# Design review: a minibinder against Glossina acylphosphatase

The target, acylphosphatase from Glossina: MGTRQLYACDFEVFGKVQRVFFRKYTANKAKDLGLHGWCKNTSEGSVKGQMEGTQQELNEMKYWLQHRGSPKSRIDGVNFSDMIPTNMYTLKSFEIRK

The starting minibinder, 94 residues long: SEEAFNIFLEIFERLLKRKDLAEKVKAFKENREAVKSIVEEMSKKLGLPEKEVFEVLESLVYFLLFLEEKKGRKPSREEIREHVREAYEDLVEN

Predicted complex (target, then binder):
Amino acid sequence: MGTRQLYACDFEVFGKVQRVFFRKYTANKAKDLGLHGWCKNTSEGSVKGQMEGTQQELNEMKYWLQHRGSPKSRIDGVNFSDMIPTNMYTLKSFEIRK
Amino acid sequence: SEEAFNIFLEIFERLLKRKDLAEKVKAFKENREAVKSIVEEMSKKLGLPEKEVFEVLESLVYFLLFLEEKKGRKPSREEIREHVREAYEDLVEN
């Protein structure tokens, strides 16, 4: 029985991702996976954020951000940072920031 | 402004009068006359482009249906008002 290893990963999603409830669907999916973090709209039209969870949870979320998104979104690309090991969650839940 | 939000909310609540969200999703997909009328009224009263109003309203209705299906119950009045405010803020943020 081993200790769960958590990671933190930054992301930025490009495409038609504003005014299509992308942040709300992102937060909903992240919460379903048990991820902590945040996301926000940028002035350049993208959605960026940070997520914390296990490698498996993060990989599922990466797939969703790359290939699913909200129903009316169009995902043109996603940047991810390296997954950085961490000892604990630094954020309380997954929230939408302004 | 808060006045503008109340106008947005009042018009959106008329759109939801029947409260069959699946039918509202279909109405947006088909760009039915009732949807066009609501979008035009909201656009004129708030001074916002019709295309942006349509996009935000469509996404809001889609999301409310998604929540209803996920939770197995209709969204509460408080939940609806919260999501409407976020949609309004998305619309005027630009």

The site combines target loop residues Arg19, Val20, Phe21, Pro71 and Lys72 with helical residues Arg23, Lys24, Tyr25, Asn28 and Asp32, placing nonpolar surface among mostly positive charges. The binder meets it mainly with helices 4 and 5.

All structures and effects described here come from computation, and none is measured in an experiment. Each variant is made from the running best and compared with it.

## The charged contacts and the target helix

E55Y with D90F sharply reduces predicted binding. In the starting binder, Glu55 on helix 4 forms salt bridges with target Lys16 and Arg19, and Asp90 on helix 5 forms one with target Arg23. With aromatic rings replacing both acids, no reliable complex emerges. Lost charge pairing is a plausible cause, but neither substitution can be blamed separately.

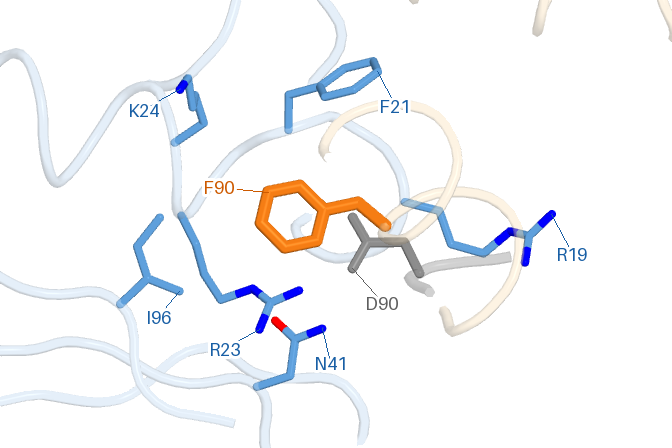
D90F near target Arg19, Phe21 and Arg23, with the old side chain gray, the new one orange and target residues blue. These views use one predicted model apiece and draw its polar contacts as dashes; the text follows the consensus of the predictions, so the two can differ.

E58W also lowers predicted binding greatly. Binder Glu58, on helix 4, lies against target Lys72 and pairs with its charge. Tryptophan is bulky and neutral, which may explain why the variant cannot be placed with confidence.

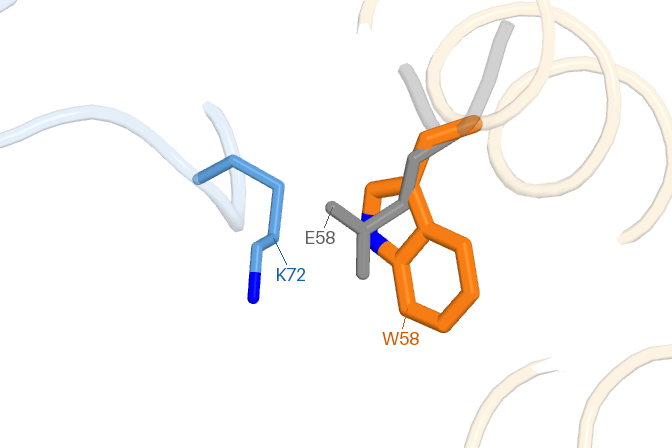
E58W and target Lys72, with the variant overlaid on the earlier design's pose.

With F66Y, predicted binding is much reduced. Phe66 on binder helix 4 rests against target Tyr25 and Asn28. Tyrosine keeps only the Tyr25 contact, and binder Lys70 loses its hydrogen bond to Asn28, suggesting that the added hydroxyl disturbs the local fit.

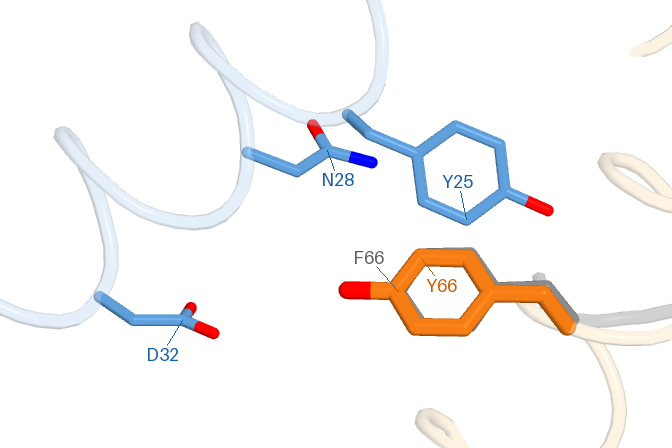
F66Y with target Tyr25, Asn28 and Asp32.

L67I brings a large reduction in predicted binding. At this helix 4 position, both side chains only graze target Asn28, so the contacts do not explain the result. Isoleucine branches nearer the backbone and may fit the binder's own fold less well.

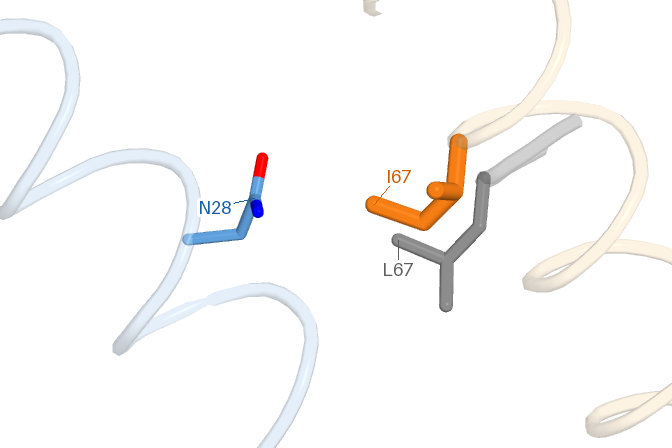
L67I beside target Asn28.

E89G strongly reduces predicted binding. It removes the salt bridge from binder helix 5 to target Lys98 and leaves the docking uncertain. Glycine also tends to loosen helices, so both charge and rigidity may be involved.

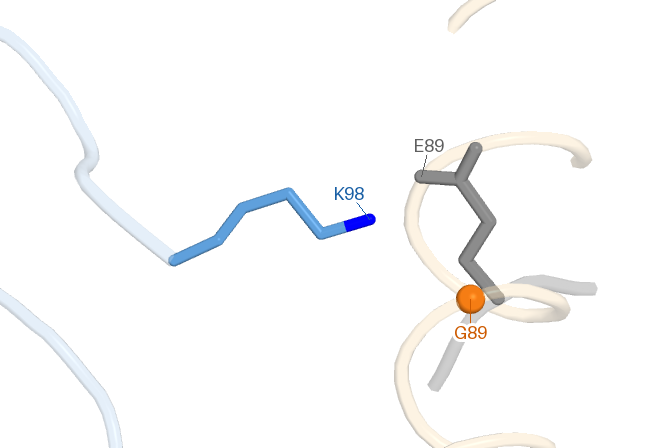
E89G and target Lys98, with the variant superimposed on the earlier design's pose.

F63Y improves predicted binding and becomes the running best. Phe63 on binder helix 4 sits against target Phe21, Lys24 and Tyr25. Tyrosine preserves that packing and adds a hydrogen bond to target Asn28, while binder Asp90 gains a backbone hydrogen bond with target Arg19. Unlike at position 66, the hydroxyl finds a partner without costing the ring a contact, which probably accounts for the gain.

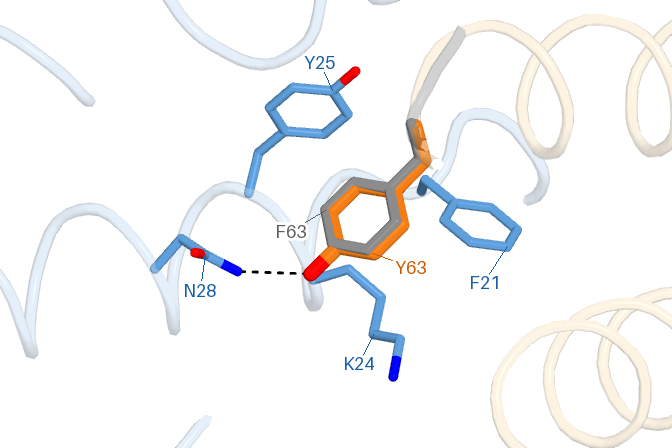
F63Y among target Phe21, Lys24, Tyr25 and Asn28.

## The target's Arg19 loop and the periphery

E93N leaves predicted binding essentially unchanged and is not kept. Neither glutamate nor asparagine at this binder loop position makes a lasting contact with the target, so the charge seems dispensable.

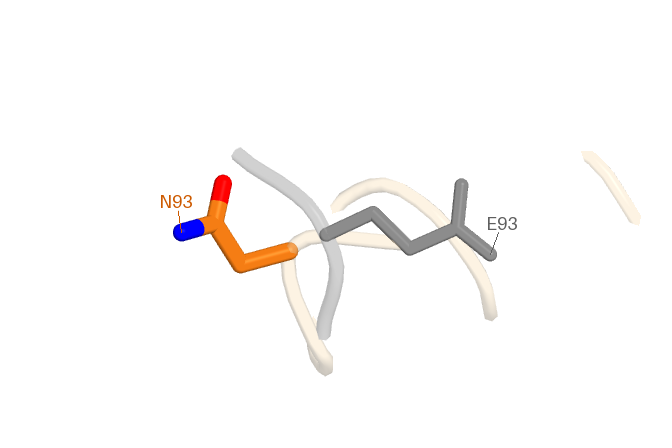
E93N, with no target residue close enough to draw.

Under E52Y, predicted binding falls steeply. In the running best, Glu52 on helix 4 lies along target Arg19 and forms a salt bridge with it. Tyrosine cannot supply that charge pairing, a possible reason why no dependable binding mode is found.

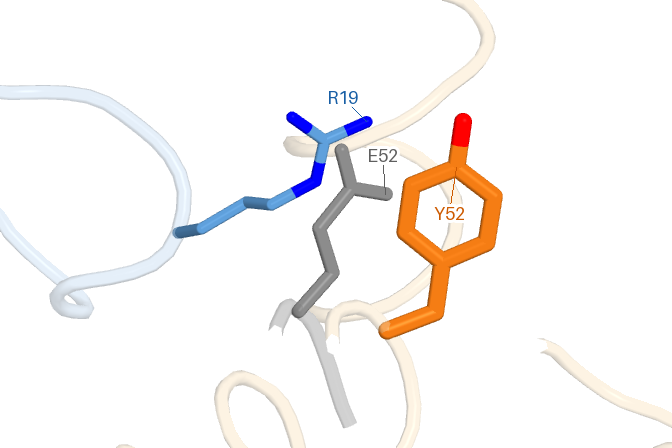
E52Y and target Arg19, with the variant laid over the earlier design's pose.

S59V improves predicted binding and is carried forward. Ser59 on binder helix 4 touches target Val20 and Phe21 and hydrogen-bonds to the backbone of target Arg19. Valine gives up that bond but keeps the packing and extends it to target Lys72, suggesting that nonpolar surface is worth more here than a hydroxyl.

The surrounding contacts shift too. Binder Glu86 gains packing with target Phe21 and a salt bridge with Arg23, and binder Asp90 settles against target Arg19. Binder Glu55 loses its bridge to target Lys16, and binder Val56 its packing against Arg19.

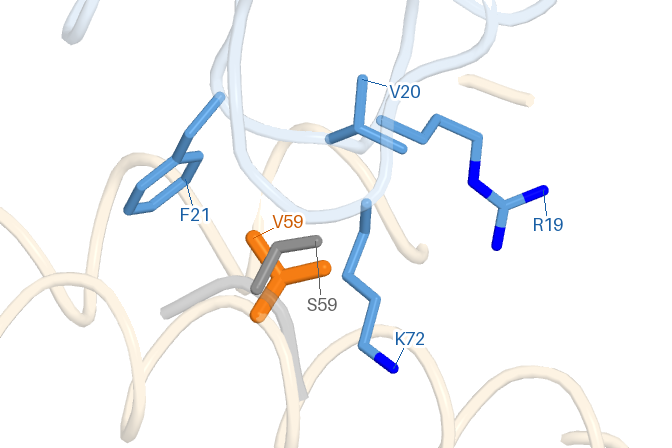
S59V with target Arg19, Val20, Phe21 and Lys72.

Predicted binding is about the same with L57M, so leucine stays. This helix 4 position has no persistent target contact with either residue, and the binder apparently accommodates both hydrophobic shapes.

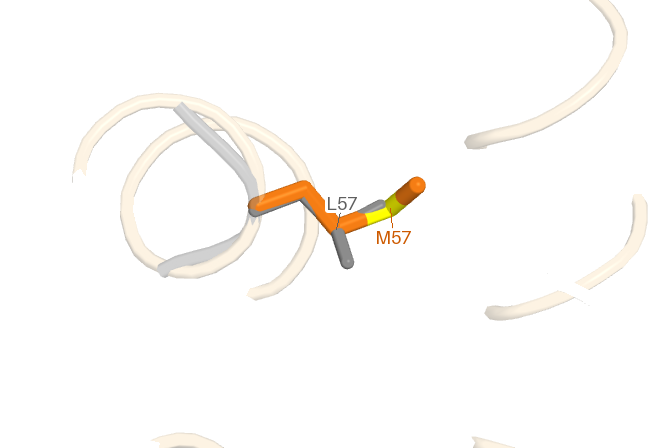
L57M, with no target residue within drawing range.

Together, K19G and V56Q improve predicted binding, and both enter the running best. Binder position 19 lies in a loop and makes no stable target contact before or after. Position 56 on helix 4 only brushes target Arg19, as either valine or glutamine. The contacts offer no explanation, and the credit cannot be divided.

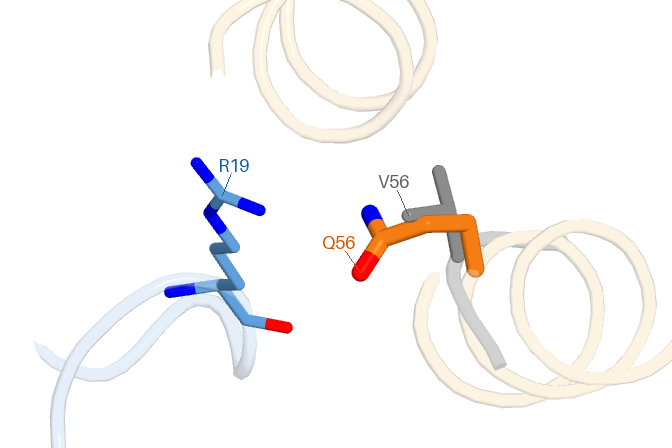
V56Q beside target Arg19.

## The target's Phe21 patch and its polar neighbors

V59S with K70R reduces predicted binding. Serine at binder position 59 keeps target Val20 and Phe21 but loses Lys72. Farther along helix 4, arginine retains Lys70's salt bridge to target Asp32 and adds packing and hydrogen bonds with target Asn28. Binder Glu86 and Asp90 lose their respective packing against target Phe21 and Arg19, although polar contacts form with target Arg23 and Arg19. Given the earlier S59V result, losing valine is the likelier cause, but K70R is not tested alone.

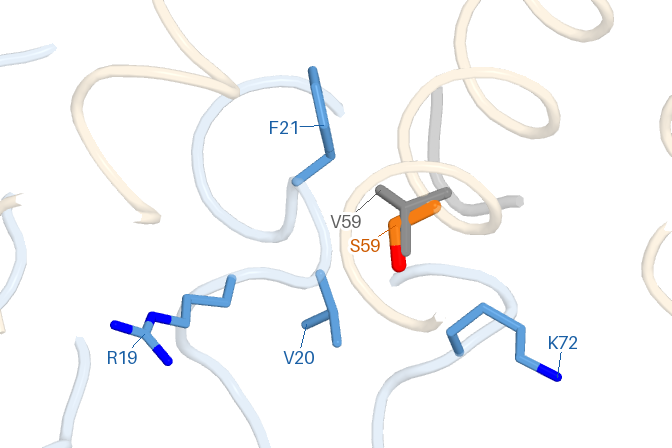
V59S with target Arg19, Val20, Phe21 and Lys72.

H83E makes no appreciable difference to predicted binding and is set aside. His83 on binder helix 5 touches and hydrogen-bonds to target Lys24, whereas glutamate forms a salt bridge with it. Binder Glu86 then trades its bridge with Lys24 for one with target Lys98, and binder Leu60 loses its packing against target Phe21. Gains and losses appear to cancel.

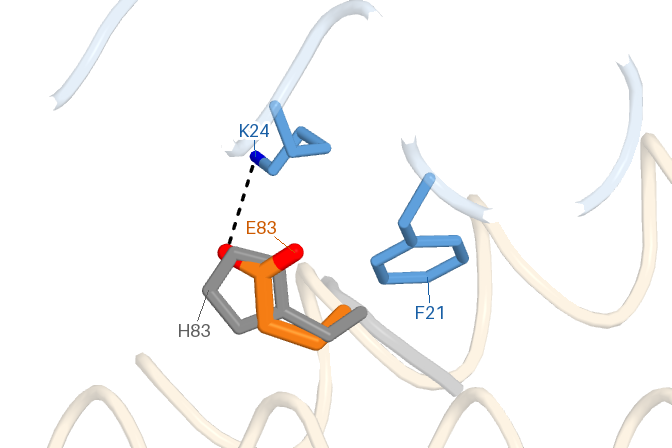
H83E with target Phe21 and Lys24.

Combining V59R and Y63W severely reduces predicted binding. Binder Val59 and Tyr63 both contact target Phe21, and replacing them leaves no trustworthy model of the complex. Arginine brings positive charge toward a basic surface, while tryptophan enlarges the ring and removes the hydroxyl available to target Asn28. Either could be responsible.

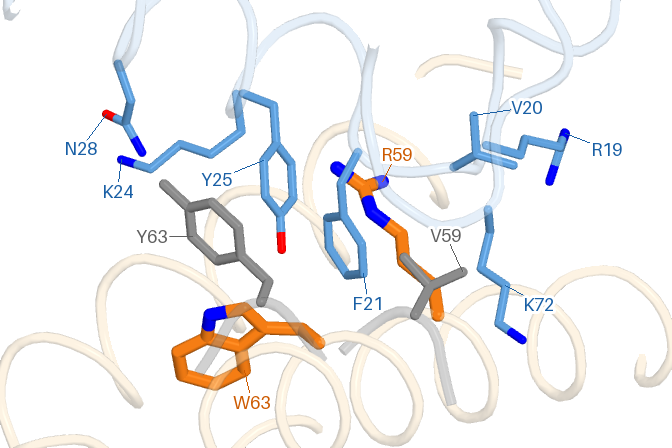
V59R and Y63W with target Val20, Phe21, Tyr25, Asn28 and Lys72.

With K70H, predicted binding holds roughly level, and lysine is retained. The salt bridge from binder helix 4 to target Asp32 becomes a hydrogen bond, so a polar partner seems sufficient there.

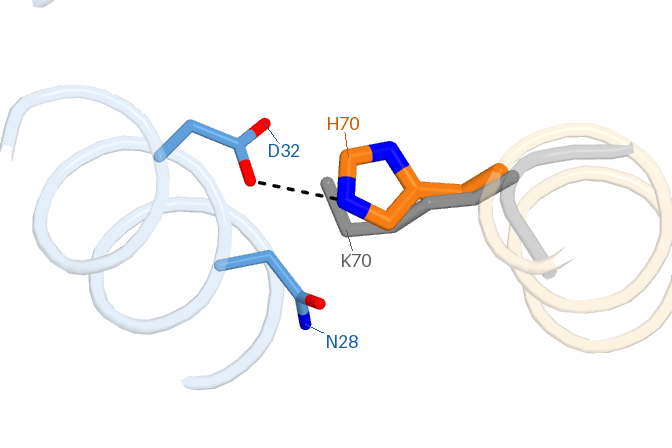
K70H with target Asn28 and Asp32.

V59P reduces predicted binding by a wide margin. Proline still touches target Val20 and Phe21 but misses Lys72, and binder Glu86 loses its contact with Phe21. New contacts from binder Gln56 to target Arg19 and from binder Asp90 to target Arg23 do not compensate. Lacking a backbone amide hydrogen, proline probably also distorts helix 4.

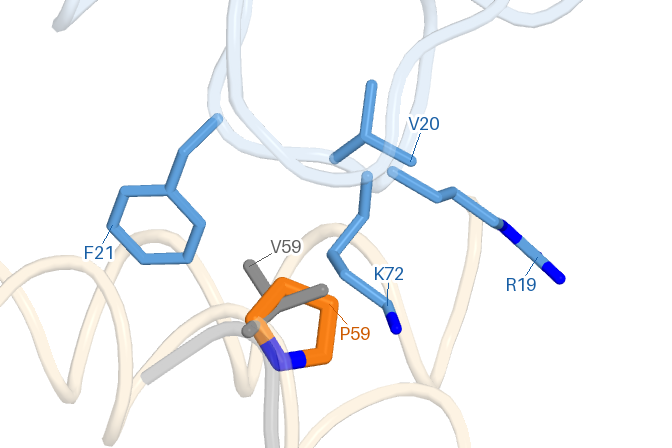
V59P with target Arg19, Val20, Phe21 and Lys72.

E58D leaves predicted binding practically unchanged and is not adopted. The shorter acid on binder helix 4 gives up packing against target Lys72 but keeps the salt bridge. Taken with E58W, this suggests that charge matters more here than contact area.

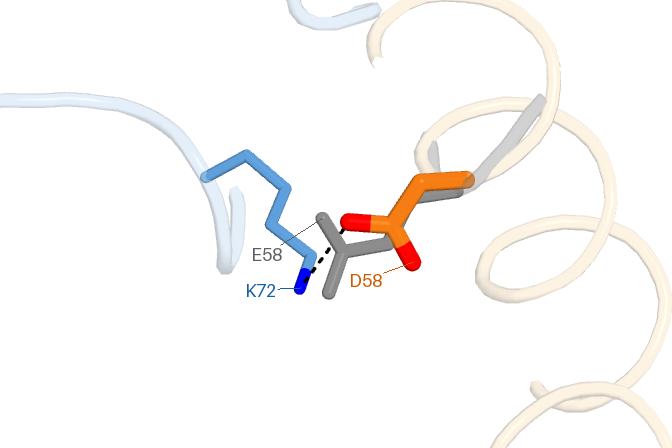
E58D beside target Lys72.

Predicted binding is greatly reduced by L60R. Leu60 on binder helix 4 leans on target Phe21, and the arginine variant has no well-defined placement. A long, charged side chain is probably hard to accommodate in this nonpolar spot.

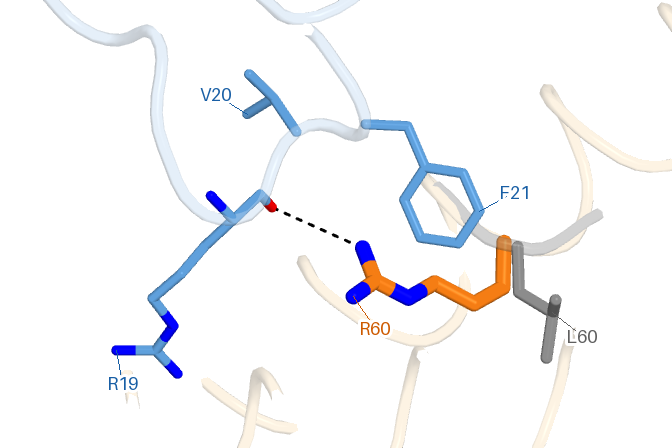
L60R with target Arg19, Val20 and Phe21.

L60I has little effect on predicted binding, and leucine remains. Isoleucine only skims target Phe21, while binder His83 gains a contact with that ring. Loosening this packing is thus tolerated, which points to arginine's charge or length as the trouble with L60R.

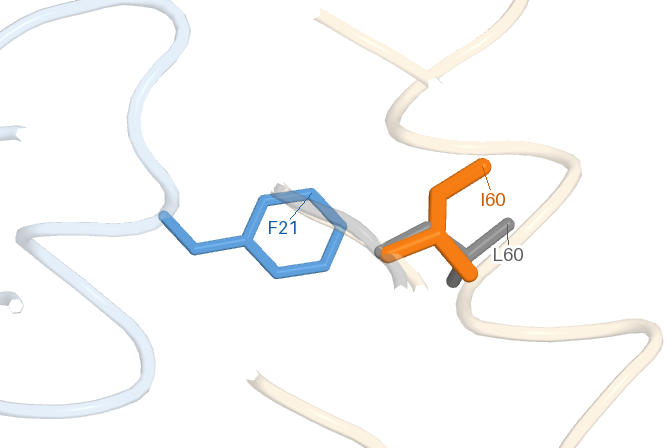
L60I beside target Phe21.

## The interface as a whole

The overall best design carries K19G, V56Q, S59V and F63Y, and its predicted binding is greatly improved over the start, with a confidently modelled interface.

Its sequence: SEEAFNIFLEIFERLLKRGDLAEKVKAFKENREAVKSIVEEMSKKLGLPEKEVFEQLEVLVYYLLFLEEKKGRKPSREEIREHVREAYEDLVEN

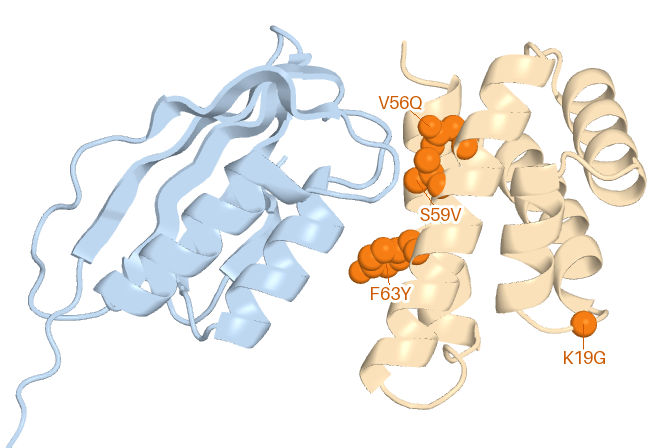
The final complex, with the target pale blue, the binder pale orange and side chains that differ from the start as orange spheres.

The predictions favor a nonpolar center around target Phe21, built from binder Val59, Tyr63, Ala87 and leucine or isoleucine at 60. Valine does best of the residues tried at 59, spanning target Val20, Phe21 and Lys72. Beside target Tyr25 and Asn28, the preferred rings are tyrosine at 63, which adds a hydrogen bond, and phenylalanine at 66.

Around that center, they favor acidic or polar partners for the target's charges: either acid at binder position 58 for target Lys72, histidine or glutamate at 83 for target Lys24, and lysine or histidine at 70 for target Asp32. Binder Tyr62 covers target Pro71, and binder Glu86 bridges target Arg23 and Lys24, though these, like Ala87, are never varied.

They disfavor replacing the binder's acids at 52 or 58 with aromatics, and likewise 55 and 90 together. Other choices to avoid on this evidence are proline at 59, arginine at 60, tyrosine at 66, isoleucine at 67, glycine at 89, and the pairing of arginine at 59 with tryptophan at 63.